A small patch of protein surface that mixes acids, amides, hydrophobic side chains and exposed backbone asks for several kinds of chemistry at once. A binder has to cover the greasy parts without leaving the polar groups beside them buried and unpaired. Here that patch belongs to a copper ion binding protein from Gammaproteobacteria, and the binder is a nanobody.

The target sequence: MQTTTLTVDGMHCQGCVQIVQNVIEQQTGVKGCSVSLADKQARIAHDAETVSSEALAQAVQDAGYAAAPA

The starting nanobody: EVQLVESGGGLVKPGGSLRLSCAASGFTFSIAGMAWFRQAPGKEREFVSAITRYGVTAYVDSVKGRFTISRDNAKNSLYLQMNSLRAEDTAVYYCAARTYDRRTGESSEYWGQGTLVTVSS

All structures are computed, and so is every verdict on whether binding rises, falls or holds; nothing is measured. Numbering runs sequentially along each chain, with no antibody scheme.

At the start, the nanobody's framework and CDR2 lie along the target helix carrying I19, N22 and V23, and CDR2 also reaches the target's D62. CDR3 covers the target loop at G64 and Y65. This design is the current lead until another outscores it.

The first design makes the CDR3 replacement R98F and scores far below the start. Arginine hydrogen-bonds to the backbone of target G10 and G64 and rests against Y65. Phenylalanine cannot make those bonds, but the variant has no reliable docked structure, so the cause is uncertain.

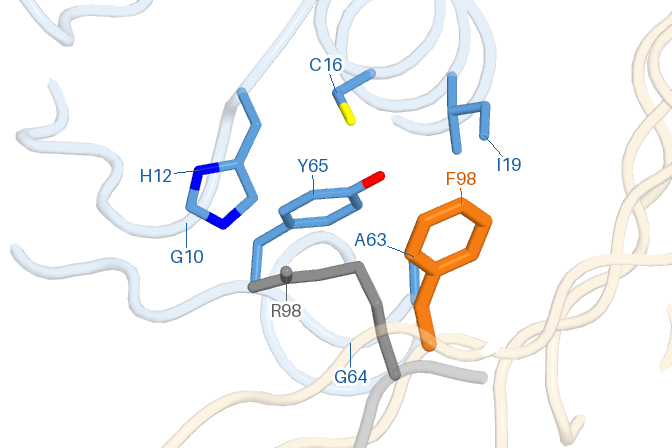
R98F is shown near target G10, G64 and Y65, with the old side chain gray, the new one orange and target residues blue. Each close-up shows one of several predicted models, with close polar atoms joined by dashes; a bond that most other predictions lack is treated as absent in the text.

Y100I, also in CDR3, is predicted to weaken binding sharply. The tyrosine spreads across target Q61, G64, Y65 and A66. A compact, branched side chain may cover that stretch less well than a flat ring, though the model cannot place this variant with confidence.

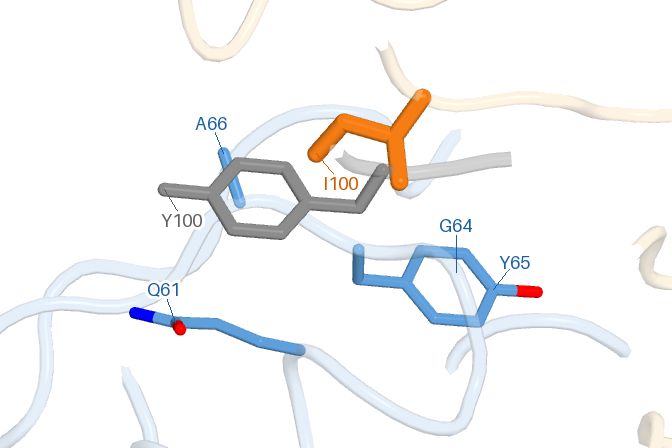
Y100I is shown beside target Q61, G64, Y65 and A66.

Pairing Y54R with T99I is predicted to be helpful, and this design becomes the current lead. In CDR2, arginine keeps the tyrosine's contact with target D62 and adds a salt bridge, while residue 99 only grazes target G64 before and after. The nanobody also shifts, moving its framework F37 from target C13 to G15 and I19. The charge pair is an appealing explanation, but this design does not separate the two replacements.

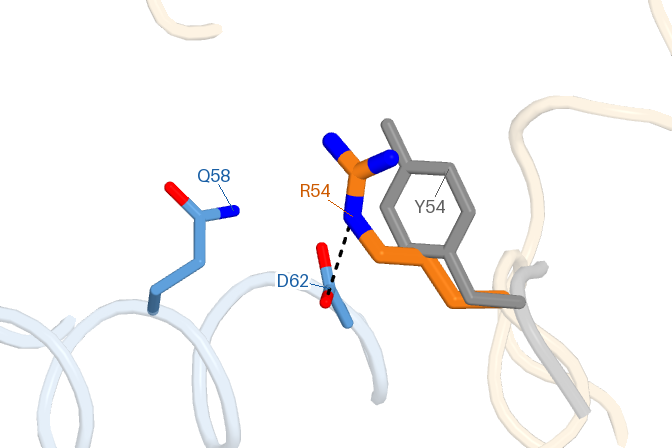
Y54R is shown near target Q58 and D62, with the old binder laid onto the new pose.

R54Q scores below the current lead. Glutamine hydrogen-bonds to target D62, but the salt bridge disappears, as do the binder's F37 contacts with target G15 and I19. The acid seems to prefer a positive partner to a neutral one, and R54 stays.

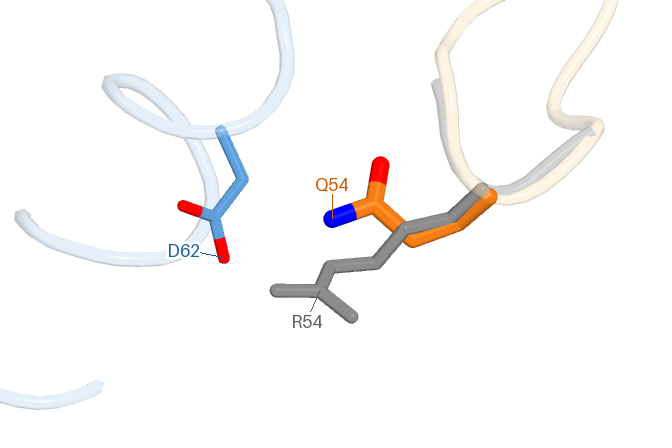
R54Q is shown at target D62, with the old binder overlaid on the new pose.

R98F, now on the lead carrying R54 and I99, is predicted to strengthen binding and is kept. Arginine's hydrogen bond to the target G10 backbone gives way to a ring that reaches target C16 and I19 while still touching G64 and Y65. The binder's E109 also gains a hydrogen bond to target H12. Why the reversal? In the shifted pose, arginine has already lost its bond to target G64, so it may be cheaper to give up.

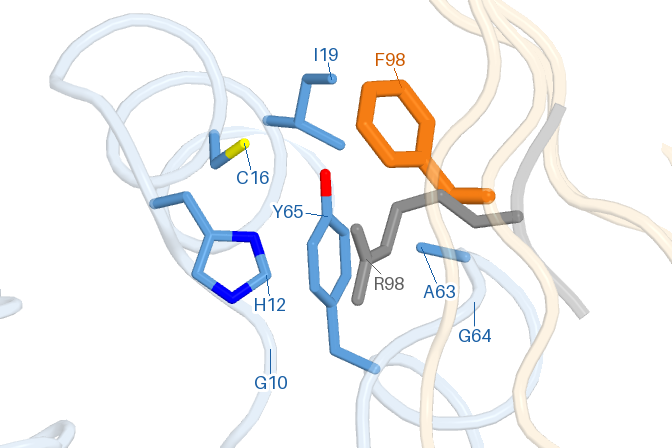
R98F is shown among target G10, C16, I19, G64 and Y65.

The combination of T57L, F98D, I99G and Y100K is predicted to be very harmful, and no trustworthy complex emerges. The two rings that cover target G64 and Y65 become charged groups, which are costly to bury, and glycine may loosen CDR3. The blame cannot be pinned on any one replacement.

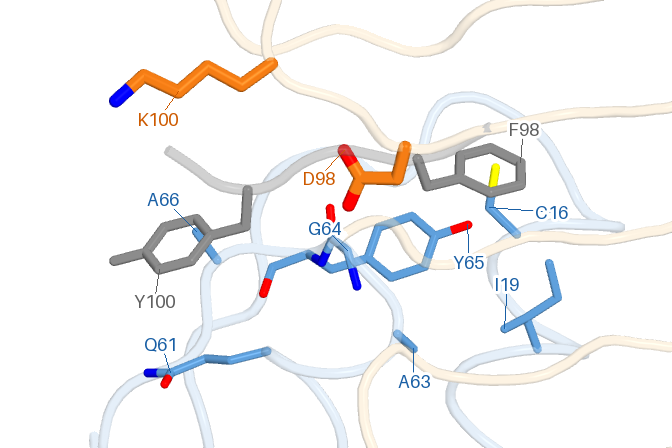
F98D and Y100K are shown near target I19, G64 and Y65, with the variant laid onto the earlier pose.

A design with A35L, Y59H, Y100L and G105I lands far below the current lead. Leucine at 100 keeps target Y65 and A66 but loses Q61 and G64. The binder's I105 reaches target D9, while its residues 35 and 59 make little or no contact. The pose shifts too, pulling the framework phenylalanines off contacts with target G15, Q18 and I19, and new CDR2 contacts apparently do not compensate.

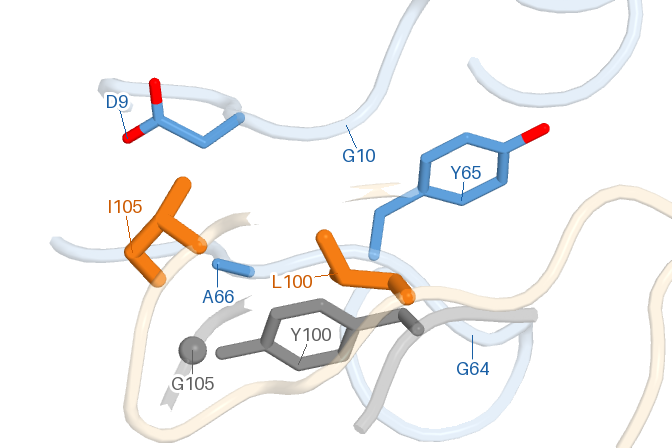
Y100L and G105I are shown near target D9, Y65 and A66, with the old binder laid onto the new pose.

In CDR2, T52N is predicted to weaken binding greatly. Threonine sits against target D62 and A63, whereas asparagine keeps only D62. The two are similar in size, so threonine's branched shape and methyl group may be what suits this spot.

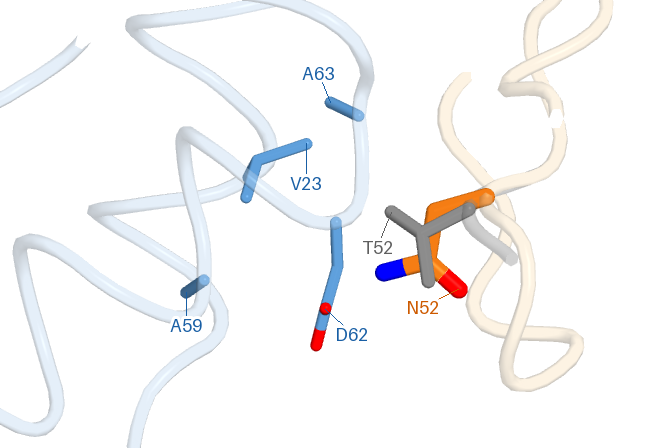
T52N is shown with target V23, A59, D62 and A63.

Together, I31T, T57I, A58I and F98I are predicted to be harmless but no improvement, so none is carried forward. Residue 31 stays off the interface, and residue 57 bonds to target Q26 through its backbone with either side chain. Isoleucine at 58 adds target V23, while isoleucine at 98 gives up target C16 and I19. With the binder's Y100 and S107 gaining hydrogen bonds to the target G64 backbone, gains and losses may cancel.

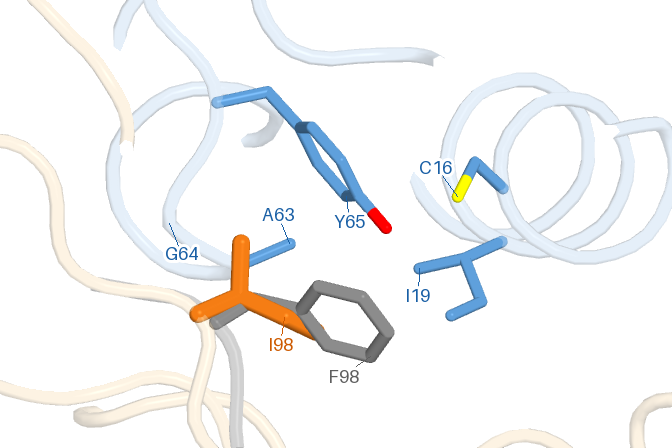
F98I is shown beside target C16, I19, G64 and Y65.

The set V56L, A58V, F98I and E106R scores above the current lead and takes its place. The larger CDR2 side chains both settle against target V23 and Q26, and R106 forms a salt bridge with target D9 where glutamate had no steady contact. Residue 98 again loses target C16 and I19, but the binder's S107 now bonds to the backbone of target G64 and A66. Fuller packing and charge pairing could both contribute, though neither is tested alone.

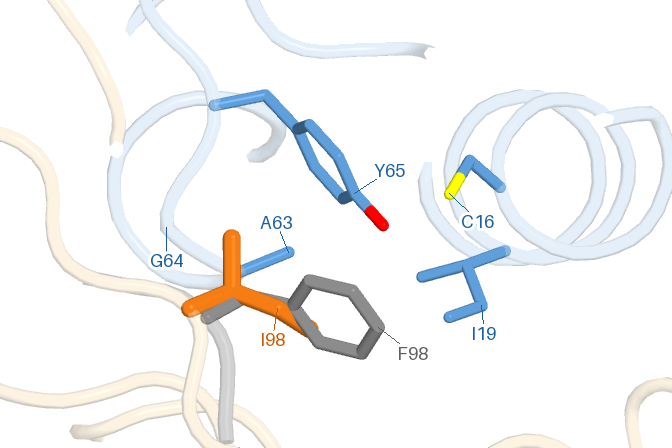
F98I is shown with target C16, I19, A63, G64 and Y65.

A50S is predicted to be harmful. Both side chains touch target I19, but serine brings a hydroxyl to a hydrocarbon surface, which probably suits it less. The binder's F47 also loses target G15.

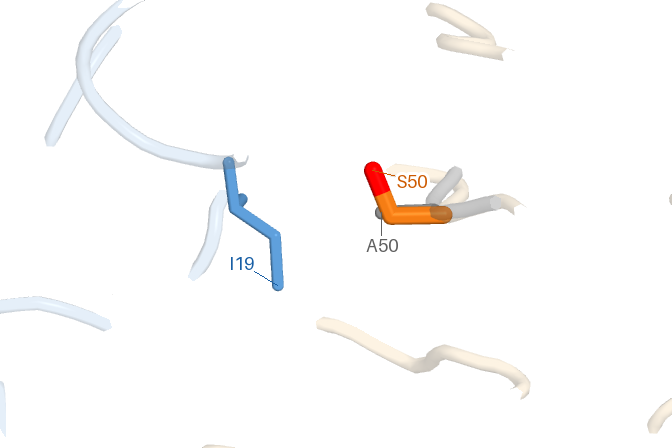
A50S is shown against target I19.

Y59T scores level with the current lead and is not adopted. The tyrosine only brushes target N22 and threonine makes no lasting contact, so there seems little to lose here.

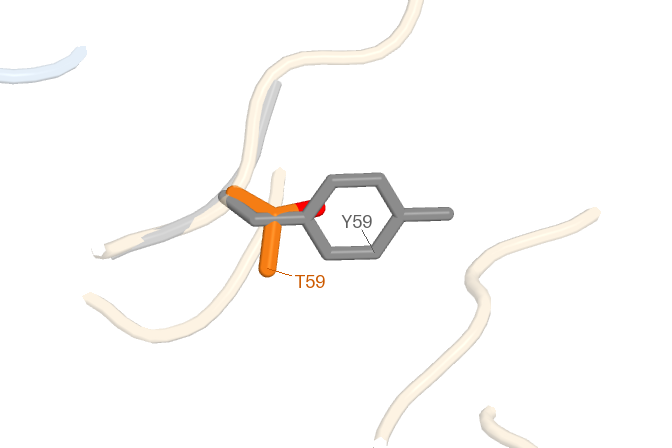
Y59T is shown with no target residue close enough to draw.

Combining L56V, I98R, Y100F and R106E leaves predicted binding about the same, and the lead stands. Valine at 56 retreats from target V23, and the salt bridge to target D9 goes. In return, R98 bonds to the target G10 backbone, and F100 spans target Q61, G64, Y65 and A66. This hints that the ring at 100 matters more than its hydroxyl, although the other replacements blur the comparison.

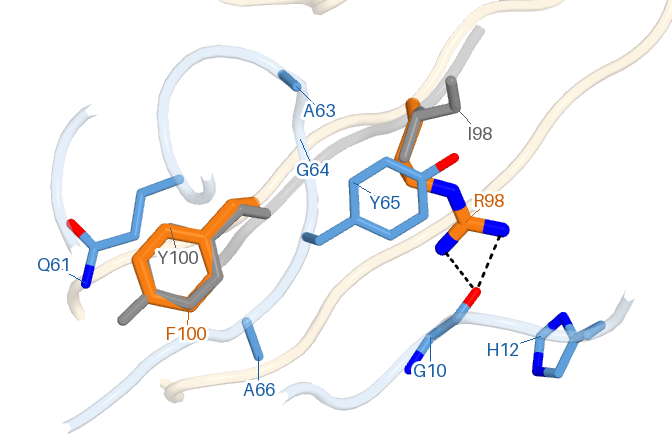
I98R and Y100F are shown near target G10, Q61, G64, Y65 and A66.

With T52R, the design falls far below the current lead. Arginine still touches target D62 and A63, but the binder's R53 and R54 stop nestling against D62, and its L56 loses target V23. A long side chain here probably crowds its neighbours, even with an acid nearby.

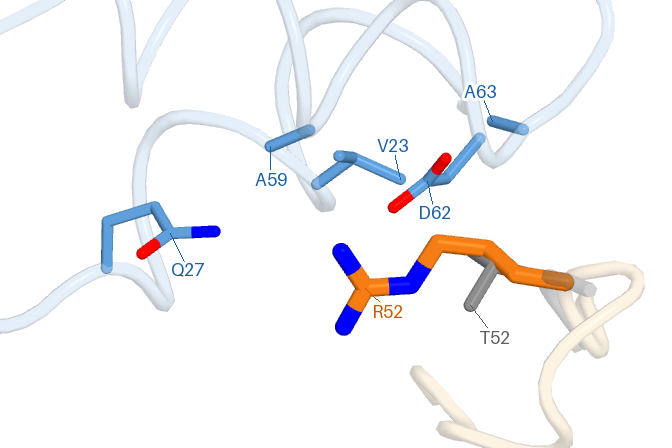
T52R is shown among target V23, Q27, D62 and A63.

I98P is predicted to be very harmful. Proline keeps isoleucine's contacts with target G64 and Y65, yet the binder's S107 loses its hold on both, and R106 parts from target D9. Proline restricts the backbone and lacks an amide hydrogen, so it may distort the rest of CDR3.

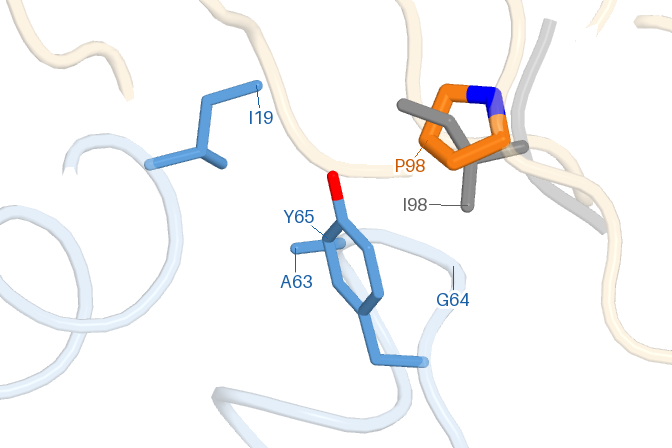
I98P is shown near target I19, A63, G64 and Y65.

A design carrying V58W, I99F, Y100W and S107T scores far below the current lead. Every replacement adds bulk, including where V58 meets the target helix and where Y100 and S107 bond to the target backbone. Overcrowding is plausible, but there is no dependable pose to check it against.

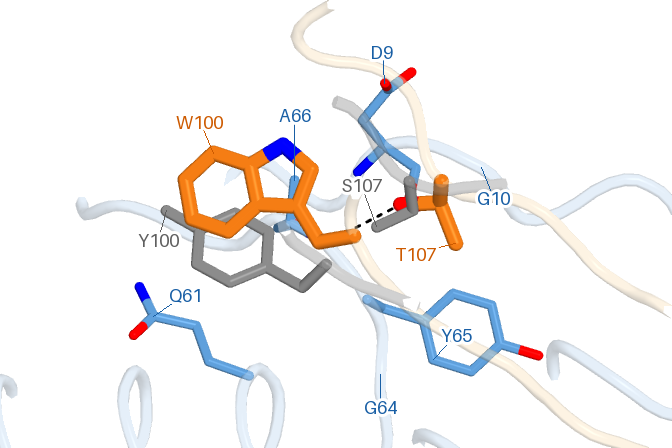
S107T and Y100W are shown near target D9, Q61, G64, Y65 and A66.

On its own, S107Y is predicted to weaken binding severely. Tyrosine keeps a hydrogen bond to target G64 and reaches G10, but loses serine's contacts with target Y65 and A66. Farther off, the binder's A50 leaves target I19, which suggests that making room for the ring disturbs the wider interface.

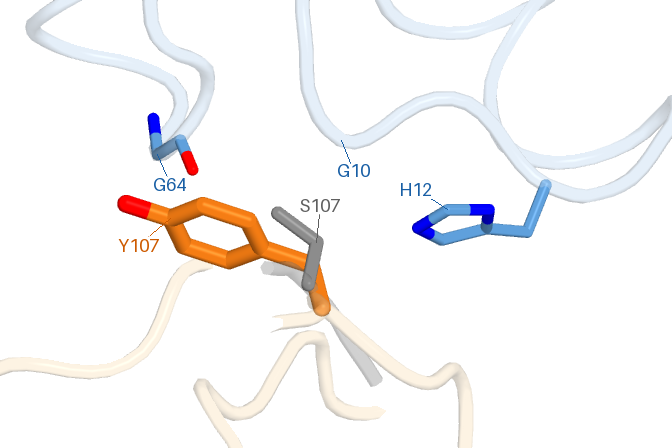
S107Y is shown near target G10, H12 and G64, with the old binder laid onto the new pose.

I99L is predicted to be harmless, with no gain, so isoleucine stays. Either isomer only skims target G64, which fits a position at the margin of the interface.

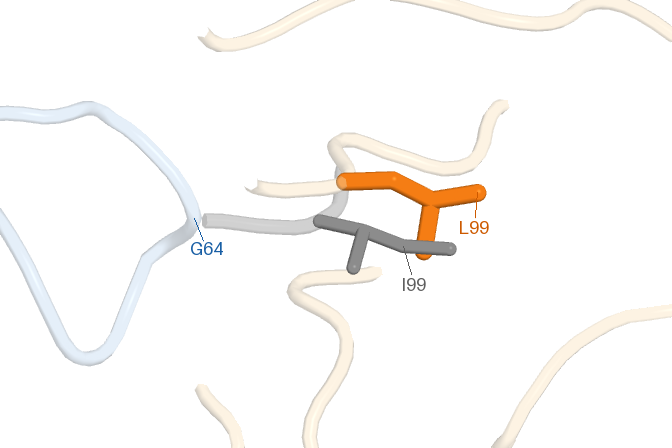
I99L is shown beside target G64.

I98F scores above the current lead and is kept. The ring regains target C16 while holding G64 and Y65. It does so at the expense of the binder's R106 salt bridge and S107 hydrogen bonds, so filling this hydrophobic space appears to be worth more than those polar contacts.

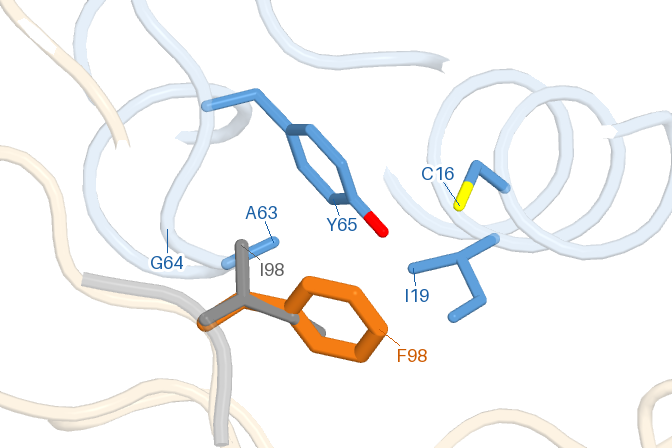
I98F is shown among target C16, I19, A63, G64 and Y65.

That design is the best of the series. It carries Y54R, V56L, A58V, R98F, T99I and E106R, scores far above the start and has a confidently modelled interface.

Its sequence: EVQLVESGGGLVKPGGSLRLSCAASGFTFSIAGMAWFRQAPGKEREFVSAITRRGLTVYVDSVKGRFTISRDNAKNSLYLQMNSLRAEDTAVYYCAAFIYDRRTGRSSEYWGQGTLVTVSS

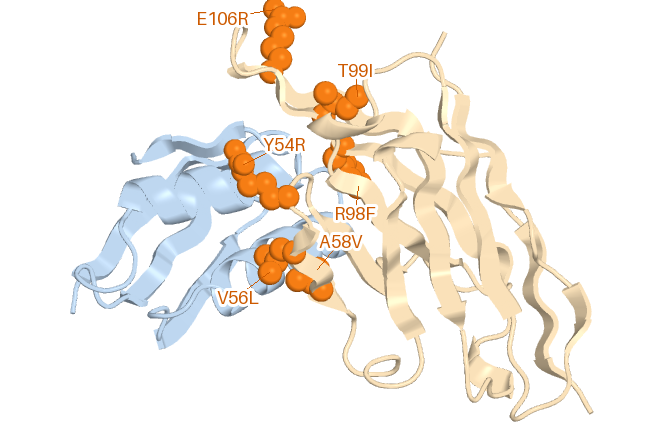
The whole final complex is shown with the target pale blue, the binder pale orange and side chains that differ from the start as orange spheres.

For this target, the predictions favor aromatic rings at binder positions 98 and 100, covering target G64 and Y65 and reaching toward C16 and Q61. The preference at 98 depends on context, since phenylalanine helps only in designs that already carry R54 and I99. Around target D62, they favor a positive charge at binder position 54 and a compact threonine at 52. Along the target helix from G15 to Q26, they favor a hydrophobic binder face: framework F37 and F47, a small alanine at 50 and, less certainly, medium aliphatic side chains at 56 and 58.

Binder positions 59 and 99 tolerate the single replacements tried, and a salt bridge to target D9 looks optional. What the predictions warn against on the binder is a hydroxyl at 50, asparagine or arginine at 52, proline at 98, a bulky ring at 107 and the loss of the ring at 100.